A methionine at the very start of the target's chain sits beside a hydrophobic patch, part of a largely helical site with charged residues along its edges. The target is a BRCT domain-containing protein from Marinilactibacillus psychrotolerans, and the binder is an 86-residue minibinder. All structures here are modeled, and all effects on binding are estimates untested by experiment.

Target sequence: MLKNEKVVFTGRLDSMTRTEAKHLILALKGSVQSSVSKSTTLLVVGKRTIDLFEQDSRPKKIKAAEELNSNGHHIKLINEKDLLTLVVDHLIRITVL

Starting binder: SLAERARELARELKEAADRGSEEAIVEVLARFDGDLSLKARFYFALAEEVRSRPDEFSEEDRRIILRVAGRVLIDEYDRRLAERRQ

A model of the two together, with the target as the first chain:
Amino acid sequence: MLKNEKVVFTGRLDSMTRTEAKHLILALKGSVQSSVSKSTTLLVVGKRTIDLFEQDSRPKKIKAAEELNSNGHHIKLINEKDLLTLVVDHLIRITVL
Amino acid sequence: SLAERARELARELKEAADRGSEEAIVEVLARFDGDLSLKARFYFALAEEVRSRPDEFSEEDRRIILRVAGRVLIDEYDRRLAERRQ
């Protein structure tokens, strides 16, 4: 389960919509934040959007997370596949108990 | 509910898991249709069901069921990624 994870998404996810990803995180007892903060634990970085009129906000969120980490915070930057792998690892570990 | 659906499929999974047949487990899991997020959430509900019944599901049954479920999720992700790159 993702009980203590506070997740920020940036960029486009290939396997699911942002809403579907949010539902997954919430169902696993994690929380989703709209912006990077001191409490953020995971920044999930997706692909660049292809909308010509939409600015890519990924660099700003990545920079915010890196600045917080340089000040003693521990925000983990992961991609979409890393997120799925983490979810699968949690699923399998239920059987150990 | 996902929990009710998980209980129903858990019963069908018992025979497949006892045989050690990963192919049979995949086929039963495939009966639950949905997007990747919904499938993942369903497999967690399934994990809770089989874990809550240790007298019905052995440790080996639980292990094979959830290892196969995890593989299904990864394969589904890879499939969706390939479709988007066409």
């Amino acid at each position: 389960m993702l009980k203590n994870e506070k997740v920020v998404f940036t960029g486009r996810l290939d396997s699911m919509t942002r809403t579907e990803a949010k539902h997954l995180i919430l169902a696993l007892k994690g929380s989703v934040q709209s912006s990077v903060s001191k409490s953020t634990t995971l920044l999930v970085v997706g692909k660049r959007t292809i909308d010509l009129f939409e600015q890519d906000s990924r660099p700003k969120k990545i920079k915010a997370a890196e600045e917080l980490n340089s000040n003693g915070h521990h925000i983990k930057l992961i991609n979409e596949k890393d997120l799925l792998t983490l979810v699968v690892d949690h699923l399998i570990r239920i059987t150990v108990l | 509910s996902l929990a009710e659906r998980a209980r129903e499929l858990a019963r069908e999974l018992k025979e497949a898991a006892d045989r050690g047949s990963e192919e049979a487990i995949v086929e039963v899991l495939a009966r639950f249709d949905g997007d990747l997020s919904l499938k993942a959430r369903f497999y967690f509900a399934l994990a809770e069901e089989v874990r809550s019944r240790p007298d019905e599901f052995s440790e080996e049954d639980r292990r094979i069921i959830l290892r196969v479920a995890g593989r299904v999720l990864i394969d589904e992700y890879d499939r969706r990624l390939a479709e988007r790159r066409q």

Substitutions always refer to the binder. Each variant is built on the current lead, the best design so far, and compared with it.

## R41Q and I74M

Do R41Q and I74M make a better or a worse predicted binder? A better one. On the binder's third helix, Q41 keeps arginine's contacts with target L24 and A27 but gives up H23. On the fourth, M74 meets the same target residues as isoleucine did: K81, L84 and V88. Binder L81 picks up target S15, while binder D78 loses its salt bridge to target K81.

Flexible methionine may fit its patch better, but neither substitution can be credited alone. Both carry forward.

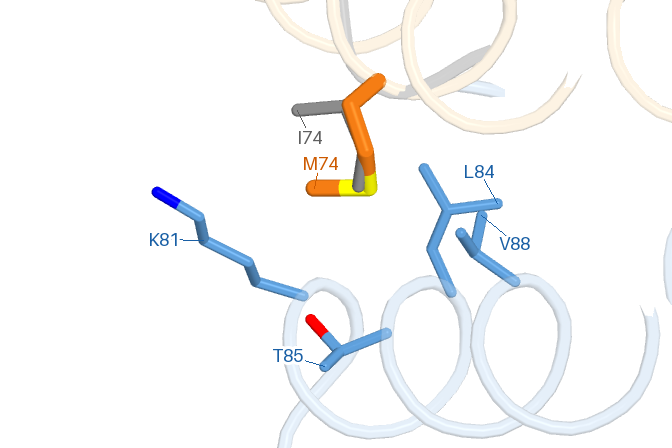
I74M beside target K81, L84, T85 and V88, with the old side chain gray, the new one orange and the target blue. Only one of the repeated predictions is pictured each time, with dashes for its possible hydrogen bonds; some don't hold up in repeat predictions, and the text doesn't count them.

## M74Q

Would M74Q be a gain or a loss for predicted binding? A large loss. Glutamine only grazes target T85 and V88, and binder L73 also loses its hold on V88. Since glutamine is about as long as methionine, its polar amide is the likely problem on this greasy surface.

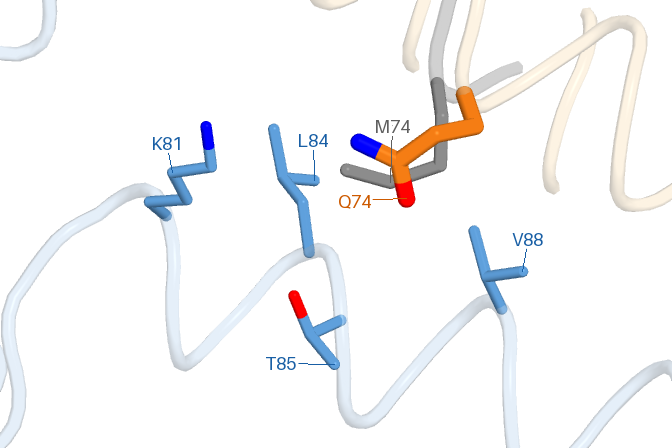
M74Q near target K81, L84, T85 and V88.

## R51W

Is R51W expected to help or hurt the interaction? It hurts. Arginine, on the third helix, rests against target I94. Tryptophan adds T95 and L97, but binder R62 loses contact with T95. The bulky ring may displace a useful neighbor, so touching more of the target need not pay.

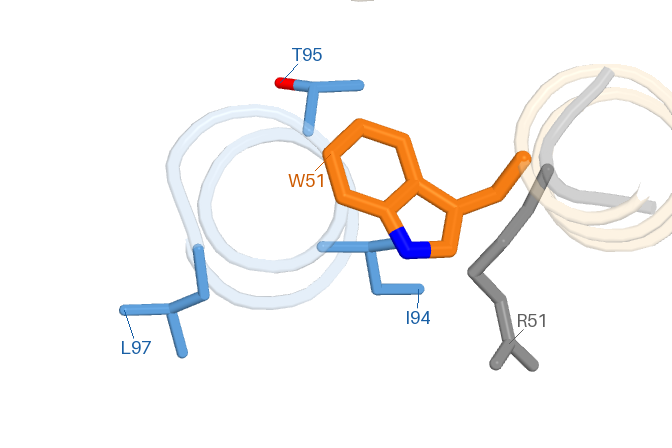
R51W with target I94, T95 and L97.

## Q41R and Y77F

Can Q41R with Y77F be regarded as beneficial? No, the pair is predicted to be detrimental. R41 regains target H23, and the salt bridge from binder D78 returns. On the fourth helix, however, F77 keeps target L84 and adds V88 while losing tyrosine's contacts with S15, E80 and K81. The hydroxyl may suit that polar rim, though the restored arginine could also be responsible.

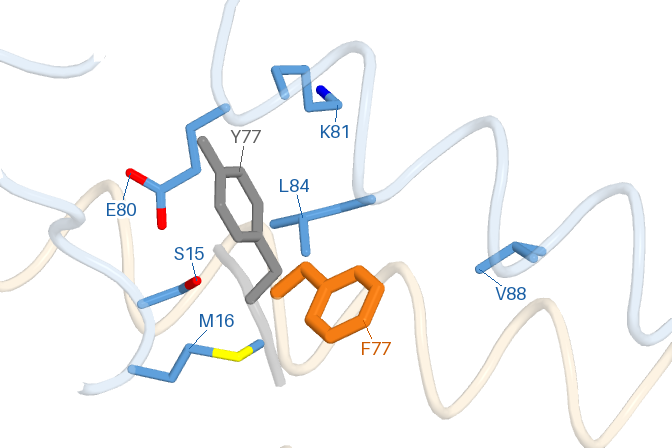
Y77F among target S15, M16, E80, K81, L84 and V88.

## L81V

Which is predicted to bind more tightly, the L81V variant or the current lead? The variant. Late in the binder's fourth helix, leucine touches target D14 and S15, whereas valine touches only D14. Binder D78 recovers its salt bridge with target K81. A smaller side chain may let the helix settle against the target's loop. L81V joins the lead.

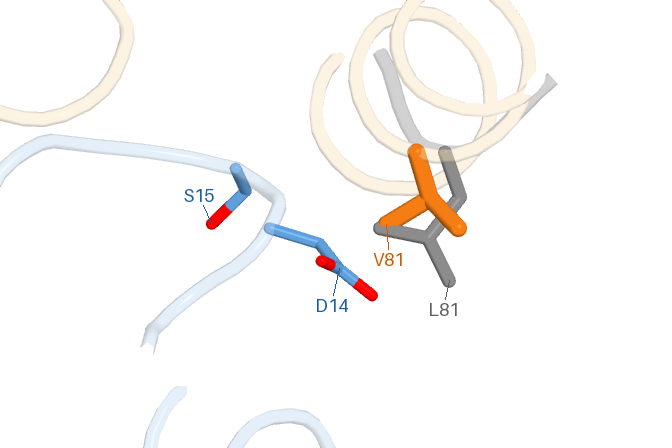
L81V next to target D14 and S15.

## D35W and R84I

Do D35W and R84I give a better or a worse binder in the model? A much worse one. W35, in a binder loop, still touches target E20, and I84, near the binder's end, still touches target D14. Two like-charge pairings disappear, binder D35 with target E20 and binder R84 with target R12, but binder A40 loses target L24. Hydrophobic groups may be poor partners for these acidic residues, though the blame cannot be divided.

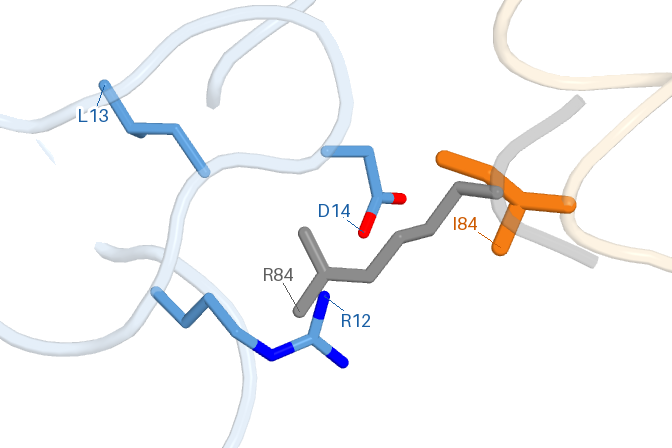
R84I near target R12, L13 and D14.

## Q41W

Is Q41W a predicted gain or loss? A large loss. Tryptophan hydrogen-bonds to the backbone of target H23 and touches L26 and A27, but leaves L24. Three nearby binder contacts vanish: L36 with target M16, A40 with L24, and the hydrogen bond from S37 to the E20 backbone. The ring probably pries this end of the helix away.

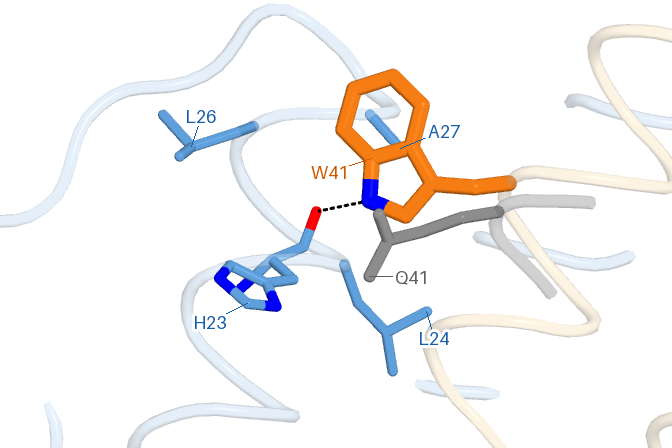
Q41W with target H23, L24, L26 and A27.

## L36Q

Would L36Q help or hurt in the model? It hurts badly. Leucine, at the start of the third helix, lies against target M16, and with glutamine no reliable binding arrangement emerges. That hydrophobic pairing is plausibly an anchor, though there are no new contacts to inspect.

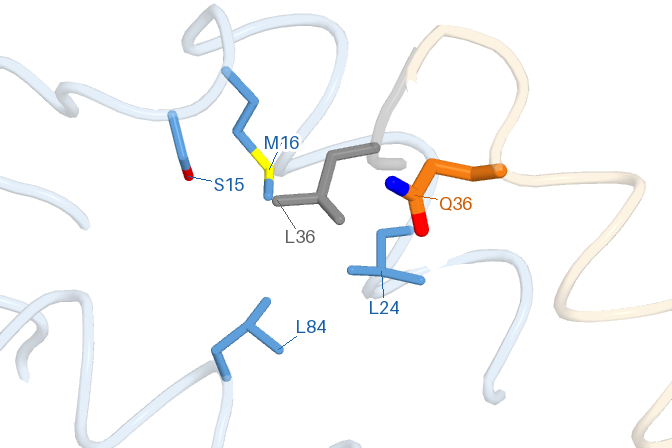
L36Q laid onto the earlier design's pose, near target S15, M16, L24 and L84.

## D35S and L73S

Are D35S and L73S expected to be beneficial together? No, they are strongly detrimental, and the binder's placement becomes uncertain. In the lead, D35 touches target E20, and L73, on the fourth helix, covers target V88. Trading that leucine for a small polar residue is a plausible cause, but it is not tested alone.

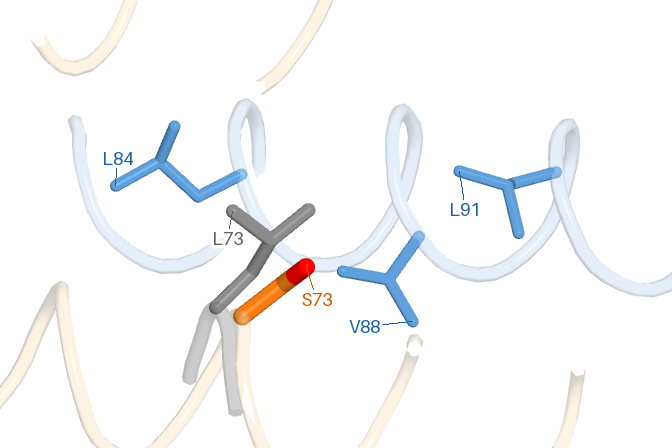
L73S near target L84, V88 and L91.

## R51I and R80H

Between the lead and a variant with R51I and R80H, which has the tighter predicted binding? They look equivalent, so the lead stays. I51 keeps target I94 and adds T95, while H80, on the fourth helix, keeps target S15. Binder R84 gains a hydrogen bond to the target D14 backbone, but binder F44 loses target I94 and the D78 salt bridge goes. These changes may simply cancel.

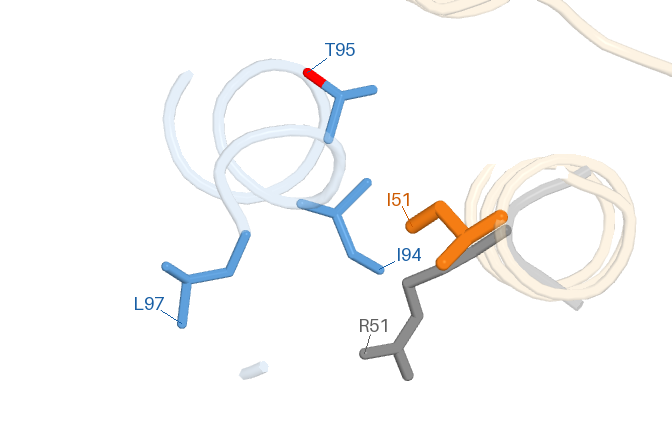
R51I beside target I94, T95 and L97.

## A47F and L66Q

Do A47F and L66Q make the modeled binder better or worse? Much worse. F47, on the third helix, adds target L91 to alanine's contact with I94. Q66, on the fourth, keeps target T95, adds I92, and hydrogen-bonds to T95 and the L91 backbone. Binder R51 swaps its packing against target I94 for a backbone hydrogen bond.

The added contacts do not explain the decline. Crowding by the ring or the cost of burying an amide might.

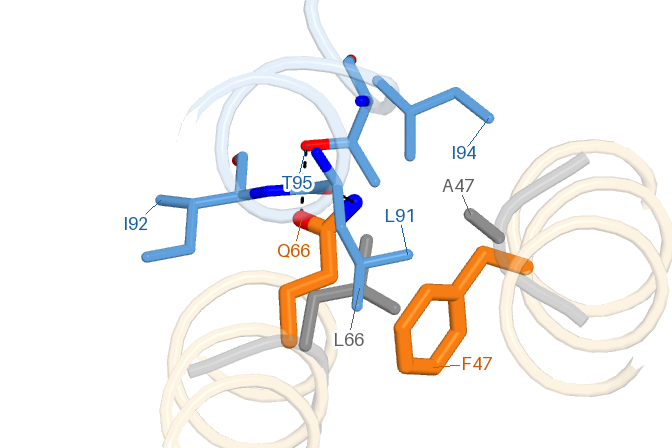
L66Q and A47F against target L91, I92, I94 and T95.

## R67F and Y77Q

Would R67F with Y77Q be a computed gain or loss? A large loss. Q77 holds no lasting contact, where tyrosine spans target S15, E80, K81 and L84. Position 67, also on the fourth helix, goes from brushing target I92 to brushing E20, suggesting that the binder has shifted. Losing the aromatic ring may matter, but either substitution could contribute.

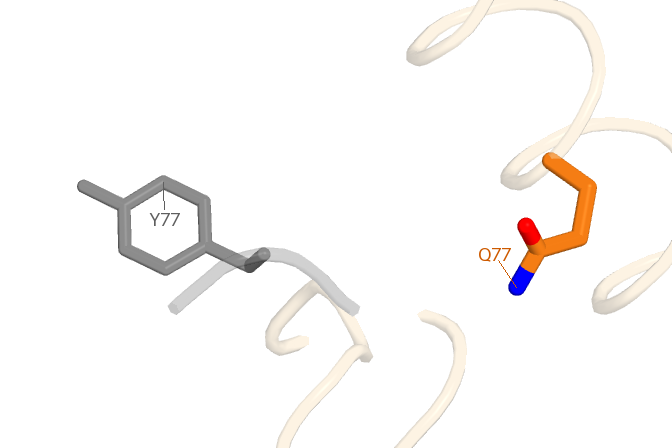
Y77Q, with the earlier binder laid onto the variant's pose.

## R80I

Does R80I help or hurt predicted binding? Neither, really. Isoleucine touches target S15 as arginine does, and binder R84 gains a salt bridge to target D14 without a clear benefit. Position 80 appears not to need its charge. The lead is unchanged.

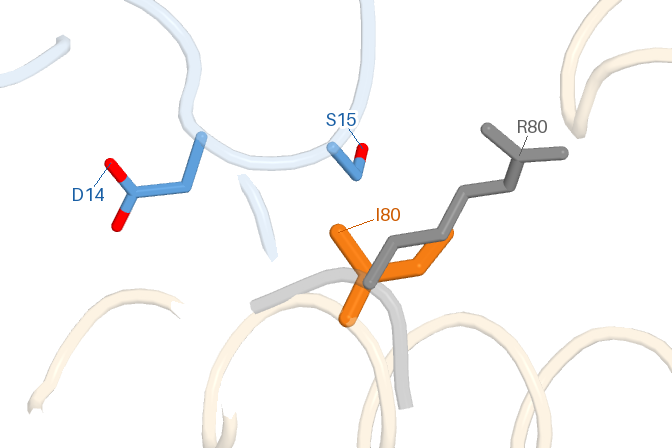
R80I near target D14 and S15.

## S37L and A47L

Can S37L with A47L be considered beneficial? No, the pair is predicted to be highly detrimental, leaving no dependable model of the complex. In the lead, S37 hydrogen-bonds to the backbone of target E20, and A47 sits against target I94. Leucine cannot make serine's side-chain bond and may crowd either spot on the third helix.

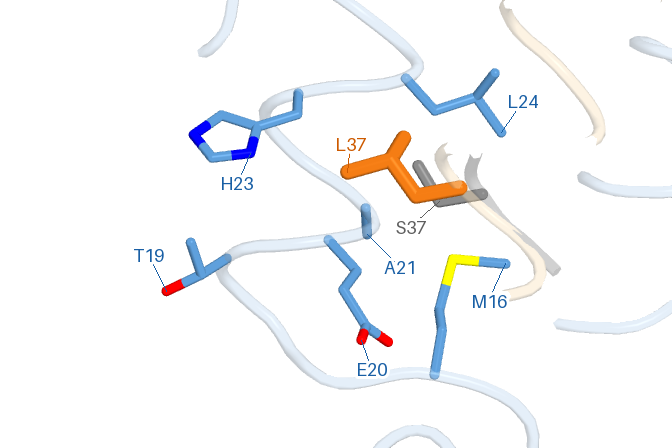
S37L laid onto the earlier design's pose, near target M16, E20, H23 and L24.

## S37E

Which should bind more tightly according to the model, the S37E variant or the lead? The lead, by a wide margin. Glutamate touches target E20 and L24 but loses serine's hydrogen bond. Binder D35 lets go of E20, and Q41 of L24. New bonds from binder R80 and R84 to the target's loop backbone do not compensate. A longer, negative side chain probably fits poorly so close to acidic E20.

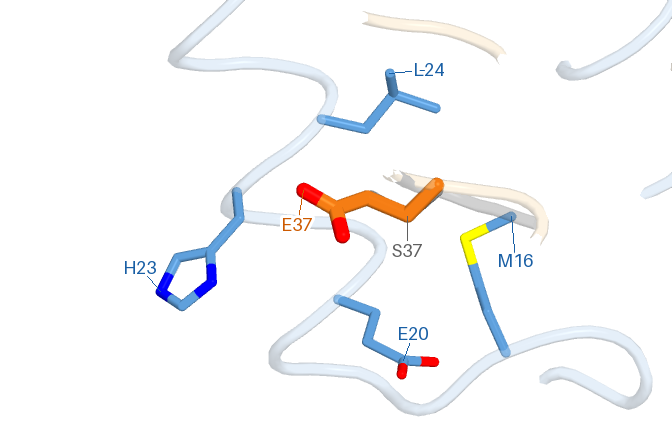
S37E with target M16, E20, H23 and L24.

## D35N and R63V

Do D35N and R63V yield a better or a worse predicted binder? Neither; it stays comparable, and the lead is kept. N35 replaces a like-charge pairing with a hydrogen bond to target E20. V63, on the fourth helix, loses arginine's glancing contact with target T95. Relieving the repulsion may be worth little, or the two effects may offset each other.

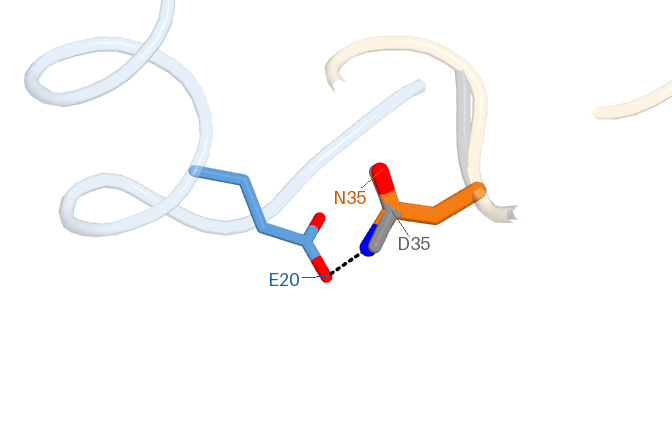
D35N beside target E20.

## G70N

Is G70N expected to be a gain or a loss? A large loss. Glycine, in the fourth helix, lightly touches target V88 and L91. Asparagine presses on V88, and binder R51 and R62 gain hydrogen bonds to the target backbone. Yet three hydrophobic contacts go: binder F44 with target M1, A47 with I94, and L73 with V88. Having no side chain probably lets glycine bring the helices close.

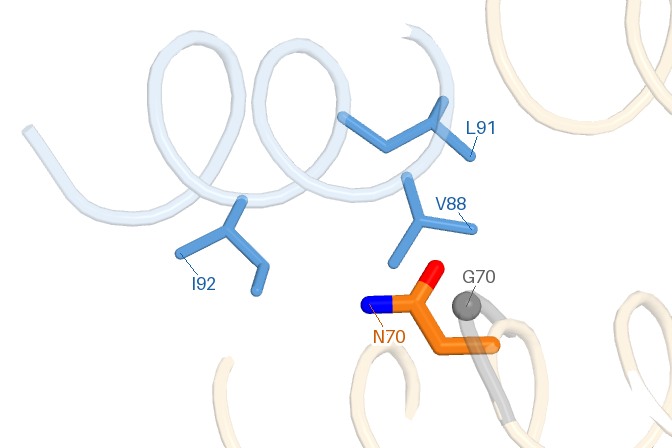
G70N near target V88, L91 and I92.

## What the target wants

The best design carries R41Q, I74M and L81V. It is predicted to bind far better than the starting binder, with a confidently modeled interface.

Final binder: SLAERARELARELKEAADRGSEEAIVEVLARFDGDLSLKAQFYFALAEEVRSRPDEFSEEDRRIILRVAGRVLMDEYDRRVAERRQ

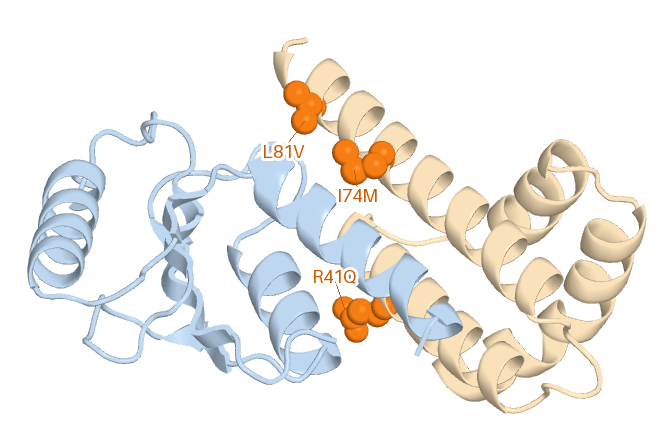
The final complex, with the target pale blue, the binder pale orange and the side chains that differ from the start as orange spheres.

The predictions favor a hydrophobic center, with binder L36 on target M16 and binder M74 against target L84 and V88. Binder F44, never substituted, spans target M1, L28, V87, H90, L91 and I94. Keeping binder L66, L73, Y77 and the small A47 also looks prudent, though each changes only in paired variants.

Close approaches favor compact residues: serine at binder position 37 for its bond to the target E20 backbone, glycine at 70, and valine over leucine at 81. Glutamine is the favored option at 41, although its benefit is not isolated. Position 80 is tolerant.

The models argue against tryptophan at binder positions 41 and 51, glutamine at 36 and 74, and glutamate at 37. Extra hydrogen bonds are not expected to make up for disturbing the hydrophobic fit.